The target is the HTH-type transcriptional regulator PksA from Bacillus subtilis.

Target sequence: MPKQIDHEKRRKQIAEATWRVILERGMEGASARNIAKEAGLSLGALRHYFSTQDELLAFAMKLVQEKVTDRIKDIAVRDLLPKEKVLQILLEMVPTNEETIREMEVWFAFTAYARHKKDMFDASHDGIFSGMRNLIAYLDESDLLKQNADKDIEAERLYALVDGLALHAMLDPVRVNKDRIKRVIMQHVESICVEDTRETQKRHP

Starting minibinder: GEEEKRRILAAVLPWLAAFAKEHDLDPEDLQKFIELAKEAIARGLNVRQTKQAVRIVHAFFKPVLRRRKRERRAARGLGGLR

All structures and outcomes here are computed predictions, and none has been checked by experiment.

The first variant makes the binder edits p.Phe61Lys, p.Pro63Phe and p.Arg70Val in helix 3. Phe61 touches target Thr69, Pro63 touches target Ala123 and Gly127, and Arg70 has no steady partner. Are these edits expected to raise or lower affinity?

They are expected to lower it. Phe63 and Val70 find contacts, including target Ile128 and Phe110 respectively, but Lys61 holds none. Losing nonpolar packing at 61 may outweigh the gains.

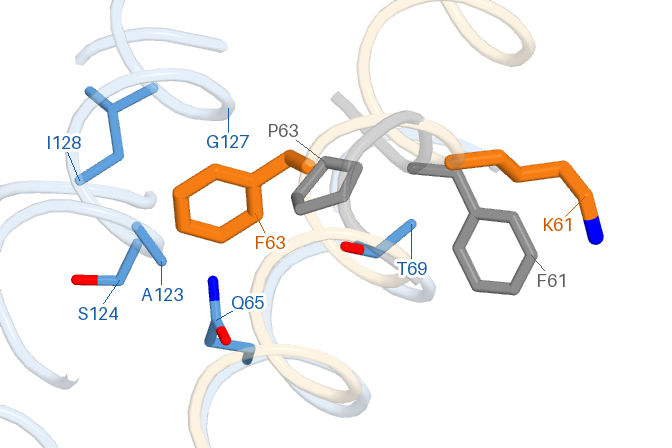
Edits p.Pro63Phe and p.Phe61Lys near target Gln65, Thr69 and Gly127, with old side chains gray, new ones orange and target residues blue. Each close-up shows one of several predicted models, with close polar atoms joined by dashes; the text follows the consensus of the predictions, so the two can differ.

Binder Ala40 rests on target Val77, and binder Arg48 hydrogen-bonds to the backbone of target Glu141. Does p.Ala40Trp with p.Arg48His outperform the starting design?

No, predicted binding is far worse, and the binder cannot be placed reliably. Tryptophan may not fit, or histidine may be too short to keep the bond.

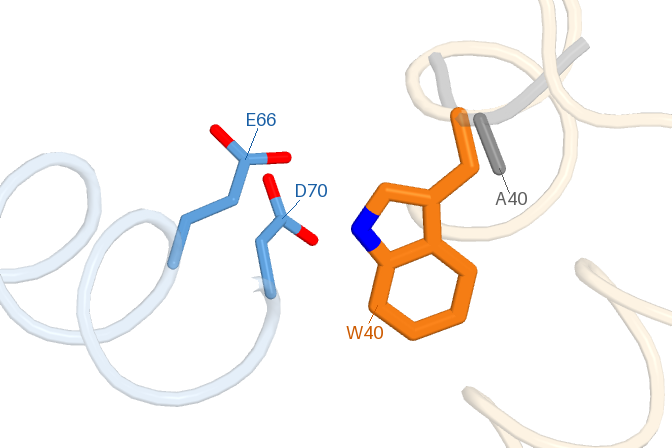
Edit p.Ala40Trp with target Glu66 and Asp70.

Binder Leu45, in a loop, lies against target Val77 and Asp79, while binder Lys62 grazes target Ser130. What do p.Leu45Phe and p.Lys62Glu mean for binding?

Predicted binding is greatly reduced. Phe45 meets target Ala76, Val77 and Arg78, Glu62 has no lasting partner, and binder Leu36 and Arg48 lose contacts. The larger ring may displace its neighbours.

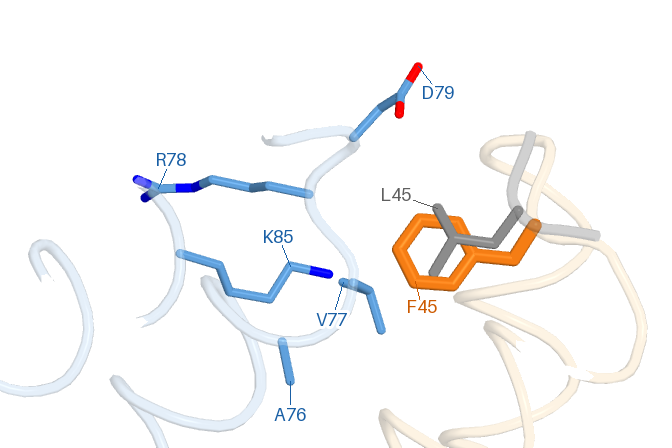
Edit p.Leu45Phe with target Ala76, Val77, Arg78 and Asp79.

Binder Leu36 touches target Lys73 and Val77, and binder Gln49 hydrogen-bonds to target Asp79. Is binding up, down or flat after p.Leu36Tyr and p.Gln49Asn?

Sharply down, in the prediction. No dependable arrangement emerges, so contacts cannot explain the loss.

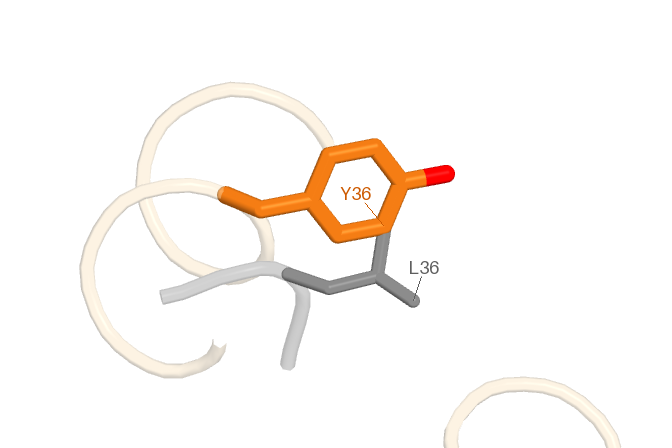
Close-up of p.Leu36Tyr.

Binder Arg43 sits near the like-charged target Arg78, Leu45 covers target Val77 and Asp79, and Arg66 forms a salt bridge with target Asp126. Should p.Arg43Trp, p.Leu45Trp and p.Arg66Asn enhance or reduce affinity?

They are expected to reduce it greatly, and the binder's position becomes uncertain. Two nearby tryptophans may crowd this patch, though removing the charge at 66 could also matter.

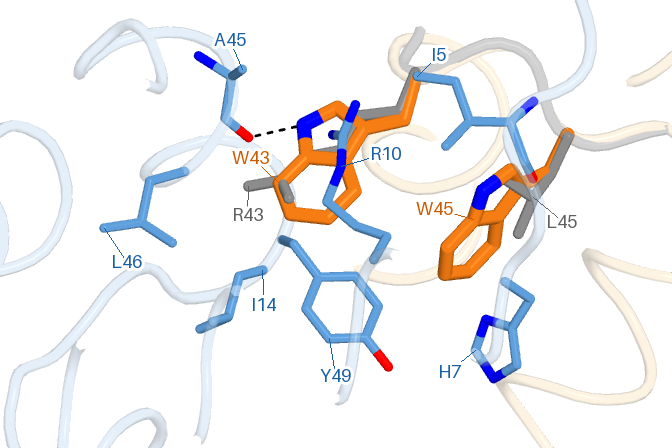
Edits p.Arg43Trp and p.Leu45Trp with target His7, Arg10 and Tyr49.

Binder Glu39 touches target Val77, and binder Arg67 lies close to target Lys62, another positive charge. Does p.Glu39Arg with p.Arg67Tyr beat the starting design?

Yes, it is predicted to bind better, and both edits are kept. Arg39 forms a salt bridge with target Asp74, despite target Lys73 nearby. Tyr67 lies against target Ala58, Phe59 and Lys62, and binder Glu71 pairs with target Arg11. Both the new charge pairs and the exchange of repulsion for packing plausibly help.

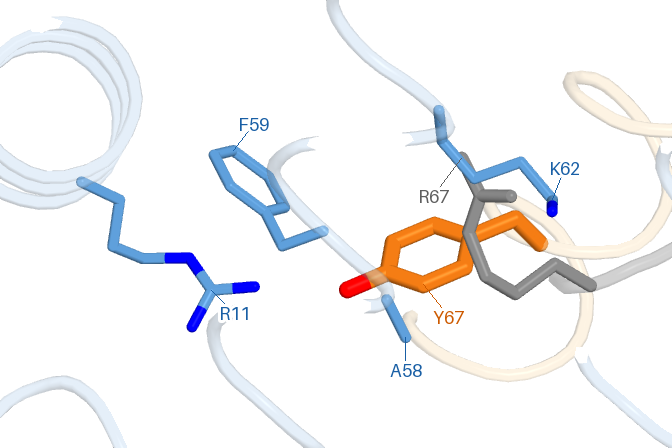
Edit p.Arg67Tyr with target Arg11, Ala58, Phe59 and Lys62.

Binder Phe60 fills a hydrophobic pocket made of target Ile72, Ile89, Met93, Gly131 and Leu135. Its neighbour Ala59 touches target Ser130 and Asn134, and binder Leu36 touches target Lys73 and Val77. What follows from p.Leu36Phe, p.Ala59Leu and p.Phe60Asn?

Modelled binding is much weaker, and the binder sits differently. Phe36 keeps the same partners, Leu59 moves to target Gln65 and Gly127, and Asn60 only skims the surface. A small polar amide probably cannot replace the buried ring.

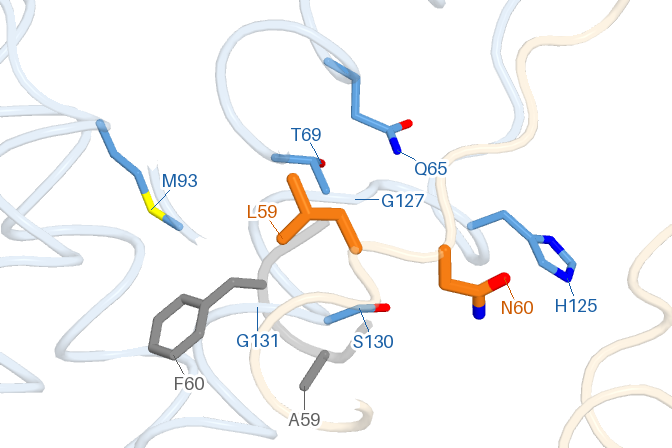
Edits p.Phe60Asn and p.Ala59Leu with target Gln65, Met93 and Gly127.

Binder Arg43 still faces target Arg78. Does p.Arg43Asn alone send binding up, send it down or leave it flat?

Predicted binding goes up, and the edit joins the best design so far. Asn43 hydrogen-bonds to the backbone of target Val77. The neutral amide likely helps by both relieving repulsion and making this bond.

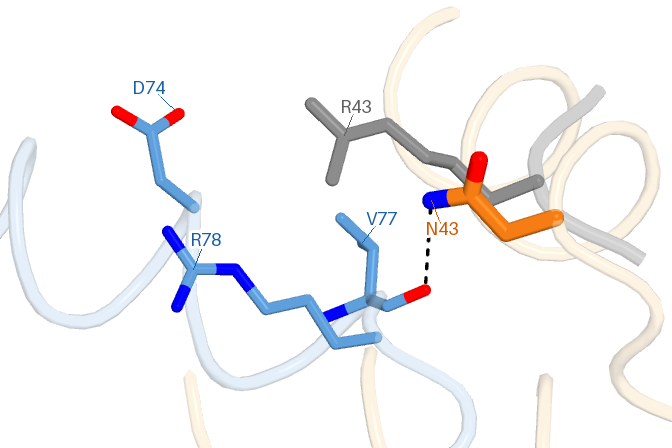
Edit p.Arg43Asn with target Asp74, Val77 and Arg78.

Is p.Phe60His, which changes the binder's ring in the hydrophobic pocket, expected to strengthen or weaken affinity?

It is expected to weaken it. His60 keeps most of the pocket contacts but misses target Ile89. A smaller, more polar ring seems less suited to these greasy walls.

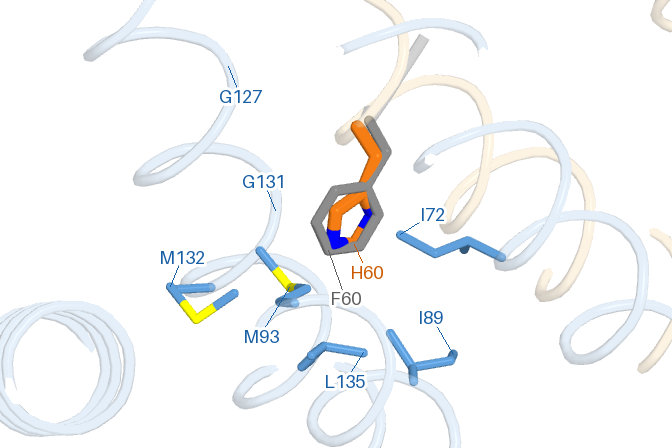
Edit p.Phe60His with target Ile72, Ile89, Met93 and Leu135.

Binder Ala53 touches target Ala76, Phe61 touches target Glu66 and Thr69, and Arg66 pairs with target Asp126. Does a variant with p.Ala53Tyr, p.Phe61Leu and p.Arg66His outperform the best design so far?

No, its computed binding is far poorer. Leu61 retains target Thr69, but His66 has no stable partner. Tyr53 contacts target Lys73, Ala76 and Val77, while binder Leu36 and Ala40 lose target Val77 and binder Asn43 loses its hydrogen bond. Tyrosine may wedge helix 2 away.

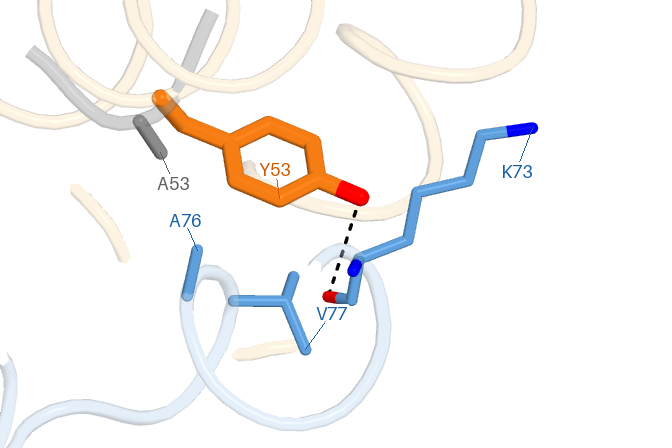
Edit p.Ala53Tyr with target Lys73, Ala76 and Val77.

Binder Ala40 meets target Val77, and binder Val64 meets target Gln65 and Glu66. How do p.Ala40Phe and p.Val64Lys affect binding?

Predicted binding falls steeply, with no trustworthy placement. Both variants with a large ring at 40 fare badly, which suggests limited room, although neither isolates that edit.

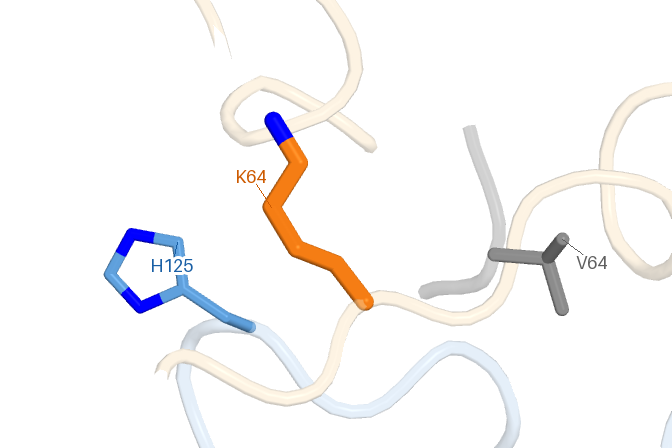
Edit p.Val64Lys with target His125.

Binder Ala53 sits on target Ala76, and binder Ala59 on target Ser130 and Asn134. Up, down or flat: where does binding go when p.Ala53Tyr accompanies p.Ala59Ser?

Far down, as modelled. Ser59 keeps alanine's partners. Tyr53 hydrogen-bonds to the backbone of target Lys73, but the same helix 2 contacts with target Val77 disappear again. The repetition points toward bulk at 53 without proving it.

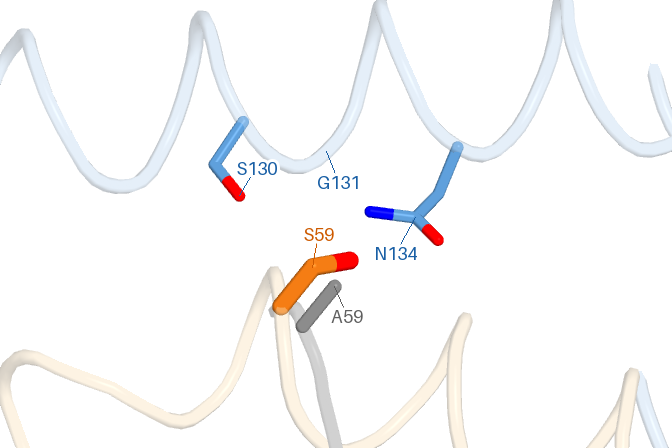
Edit p.Ala59Ser with target Ser130, Gly131 and Asn134.

With binder Ala59 against target Ser130 and Asn134, and binder Phe60 in the pocket, should p.Ala59His and p.Phe60Leu raise or lower affinity?

Lower affinity is expected. The binder shifts, His59 touches target Ser130, and Leu60 reaches only target Ile72 and Gly131. Hydrophobicity without phenylalanine's reach may be insufficient, though His59 could share the blame.

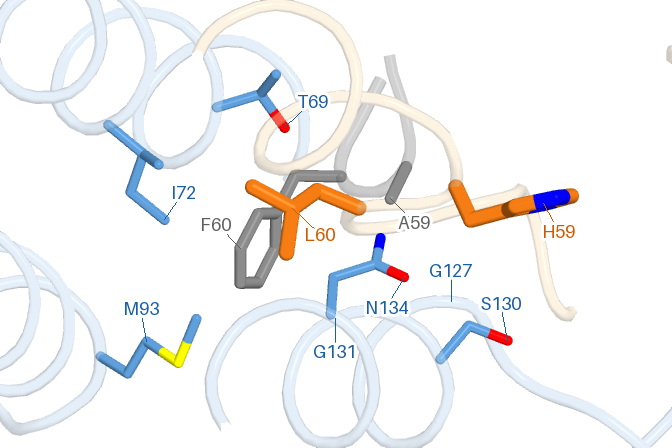
Edits p.Phe60Leu and p.Ala59His with target Ile72, Ser130 and Gly131.

Binder Arg39 and Glu71 form salt bridges with target Asp74 and Arg11 respectively, each with a like charge nearby too. Do p.Arg39Glu and p.Glu71Trp improve on the best design so far?

No, the variant is predicted to bind less well. Trp71 lies against target Arg11, Tyr49 and Phe50, while Glu39 touches target Val77 and sits near the negative Asp74. The added packing apparently does not repay the lost charge pairs.

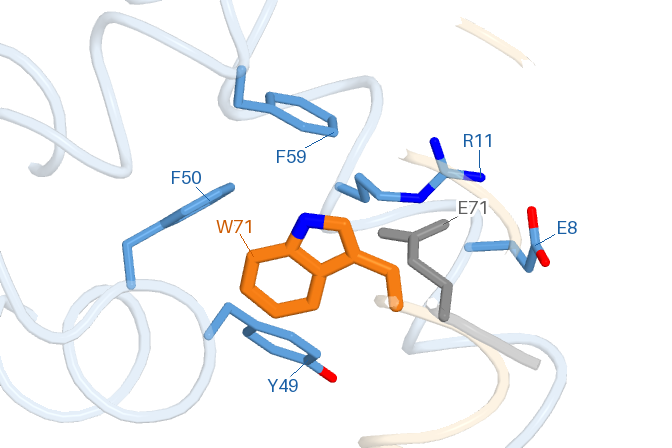
Edit p.Glu71Trp with target Arg11, Tyr49 and Phe50.

What is the consequence of p.Phe60Gln alone, which swaps the binder's pocket-filling ring for an amide?

Predicted binding is greatly reduced. Gln60 touches only target Thr69 and Ile72, and binder Arg48 and Gln52 lose hydrogen bonds to target Glu141. Filling the pocket seems to steady the rest of helix 3.

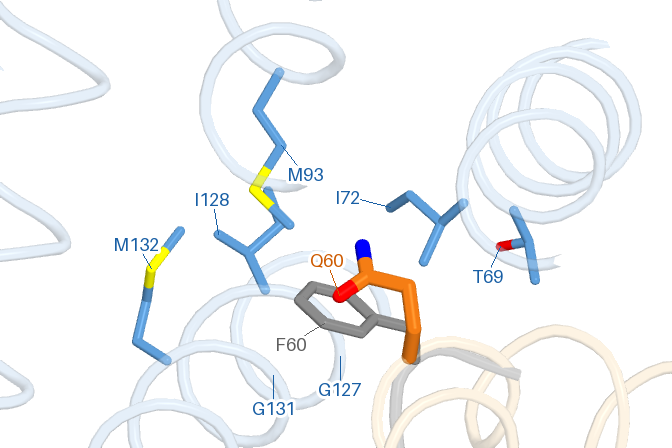
Edit p.Phe60Gln with target Thr69, Ile72 and Met93.

Binder Ile56 rests on target Leu135 and Tyr138, beside the pocket that holds binder Phe60. Does binding rise, fall or hold after p.Ile56Phe and p.Phe60Tyr?

It is predicted to fall. Phe56 adds target Ile89 and Asn134. Tyr60 keeps target Ile72 and Met93 but trades its other partners for target Val68 and Thr69. Its hydroxyl may resist burial, or Phe56 may compete for space.

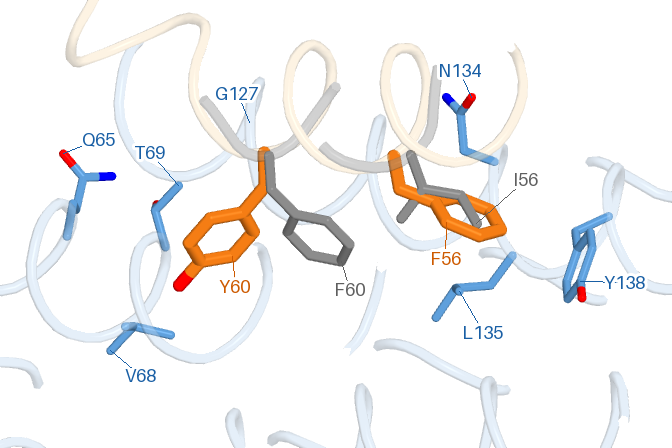
Edits p.Phe60Tyr and p.Ile56Phe with target Val68, Thr69, Leu135 and Tyr138.

The edit p.Ala59Gly removes the binder's methyl group next to target Ser130 and Asn134. Is it expected to enhance or reduce affinity?

Neither: predicted affinity is about the same, and the edit is not kept. Gly59 only brushes that surface, suggesting the methyl contributes little.

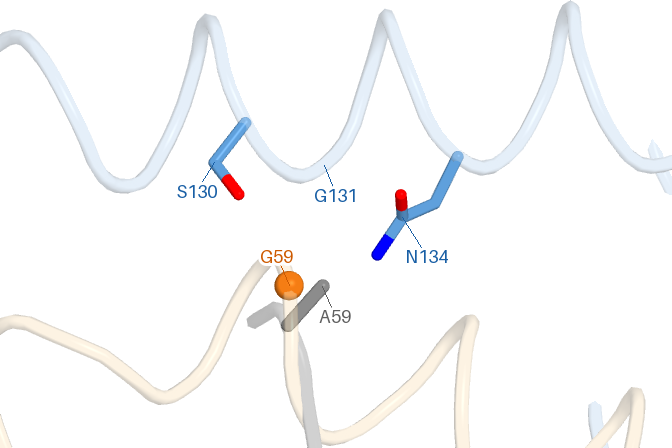
Edit p.Ala59Gly with target Ser130, Gly131 and Asn134.

Binder Lys32 has no steady partner, Ala59 touches target Ser130 and Asn134, and Phe61 touches target Glu66 and Thr69. Do p.Lys32Glu, p.Ala59Gly and p.Phe61Met together outperform the best design so far?

Yes, predicted binding improves, and all three are carried forward. Glu32 forms a salt bridge with target Lys73, although target Asp70 is close, and Met61 lies against target Thr69 and Lys73. Gly59 again makes only light contact and is neutral alone, so the gain probably comes from Glu32, Met61 or both.

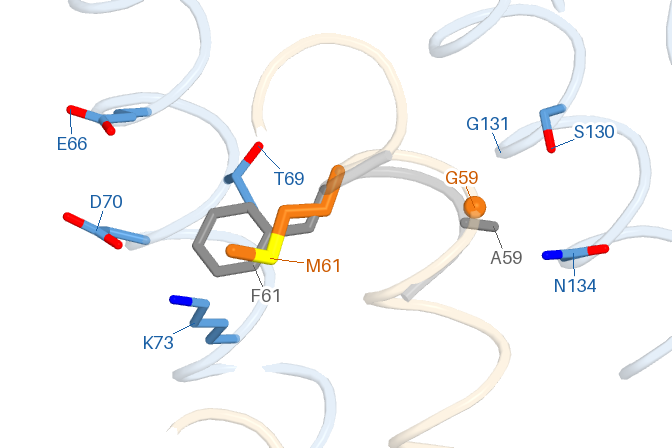
Edits p.Ala59Gly and p.Phe61Met with target Thr69, Lys73 and Ser130.

Binder Gln49 now just grazes target Asp79 and His204. What does p.Gln49Glu do to binding?

Computed binding is essentially unaltered, so Gln49 stays. Glu49 lies near the like-charged target Asp79, while binder Arg48 and Tyr67 gain hydrogen bonds to target His204 and Arg11 respectively. These effects may be small or may cancel.

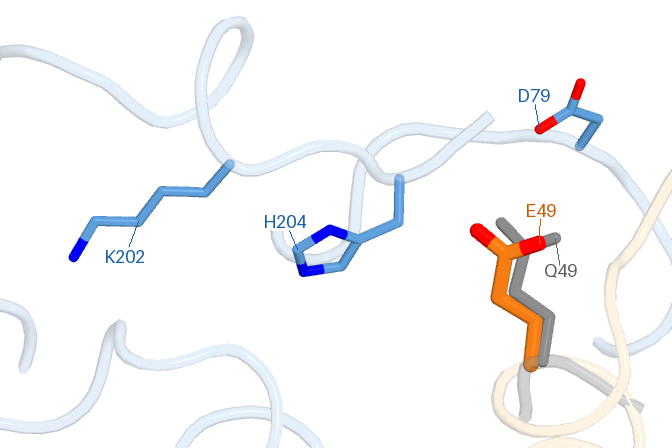
Edit p.Gln49Glu with target Asp79, Lys202 and His204.

The best design overall carries p.Lys32Glu, p.Glu39Arg, p.Arg43Asn, p.Ala59Gly, p.Phe61Met and p.Arg67Tyr. It is predicted to bind far better than the start, with a confidently modelled interface.

Final sequence: GEEEKRRILAAVLPWLAAFAKEHDLDPEDLQEFIELAKRAIANGLNVRQTKQAVRIVHGFMKPVLRYRKRERRAARGLGGLR

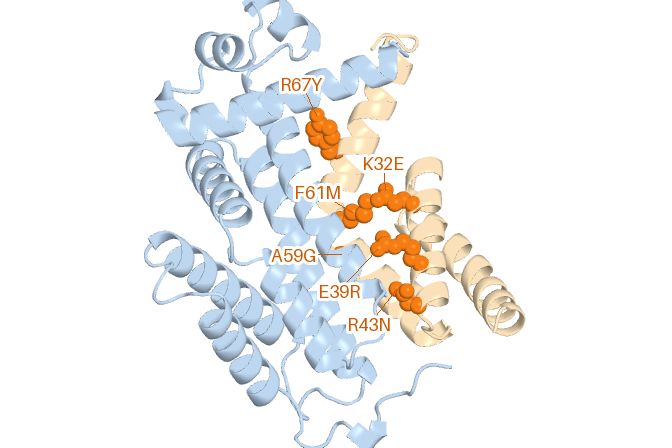
The final complex, with the target pale blue, the binder pale orange and side chains that differ from the start as orange spheres.

Against PksA, the predictions favor phenylalanine at binder position 60, in the pocket lined by target Ile72, Ile89, Met93 and Leu135. Every variant replacing it loses ground, most heavily those with an amide. Binder Ile56 extends this nonpolar contact, and binder Arg48, Gln52 and Arg55 hold target Glu141.

Around target Lys73, Ala76 and Val77, the predictions favor compact aliphatic binder residues: Leu36, Ala40, Leu45 and Ala53. Neutral Asn43 is preferred to arginine beside target Arg78. With less certainty, because the edits come in groups, they also favor an acid at 32 for target Lys73, a base at 39 for target Asp74, methionine at 61, and tyrosine at 67 against target Phe59 and Lys62. Binder position 59 accepts alanine or glycine, and 49 accepts glutamine or glutamate.

The changes to avoid, on these predictions, are polar or shorter side chains at 60 and, by inference from the combined edits, large rings at 36, 40, 45 or 53, where an added contact can come at the cost of its neighbours' fit.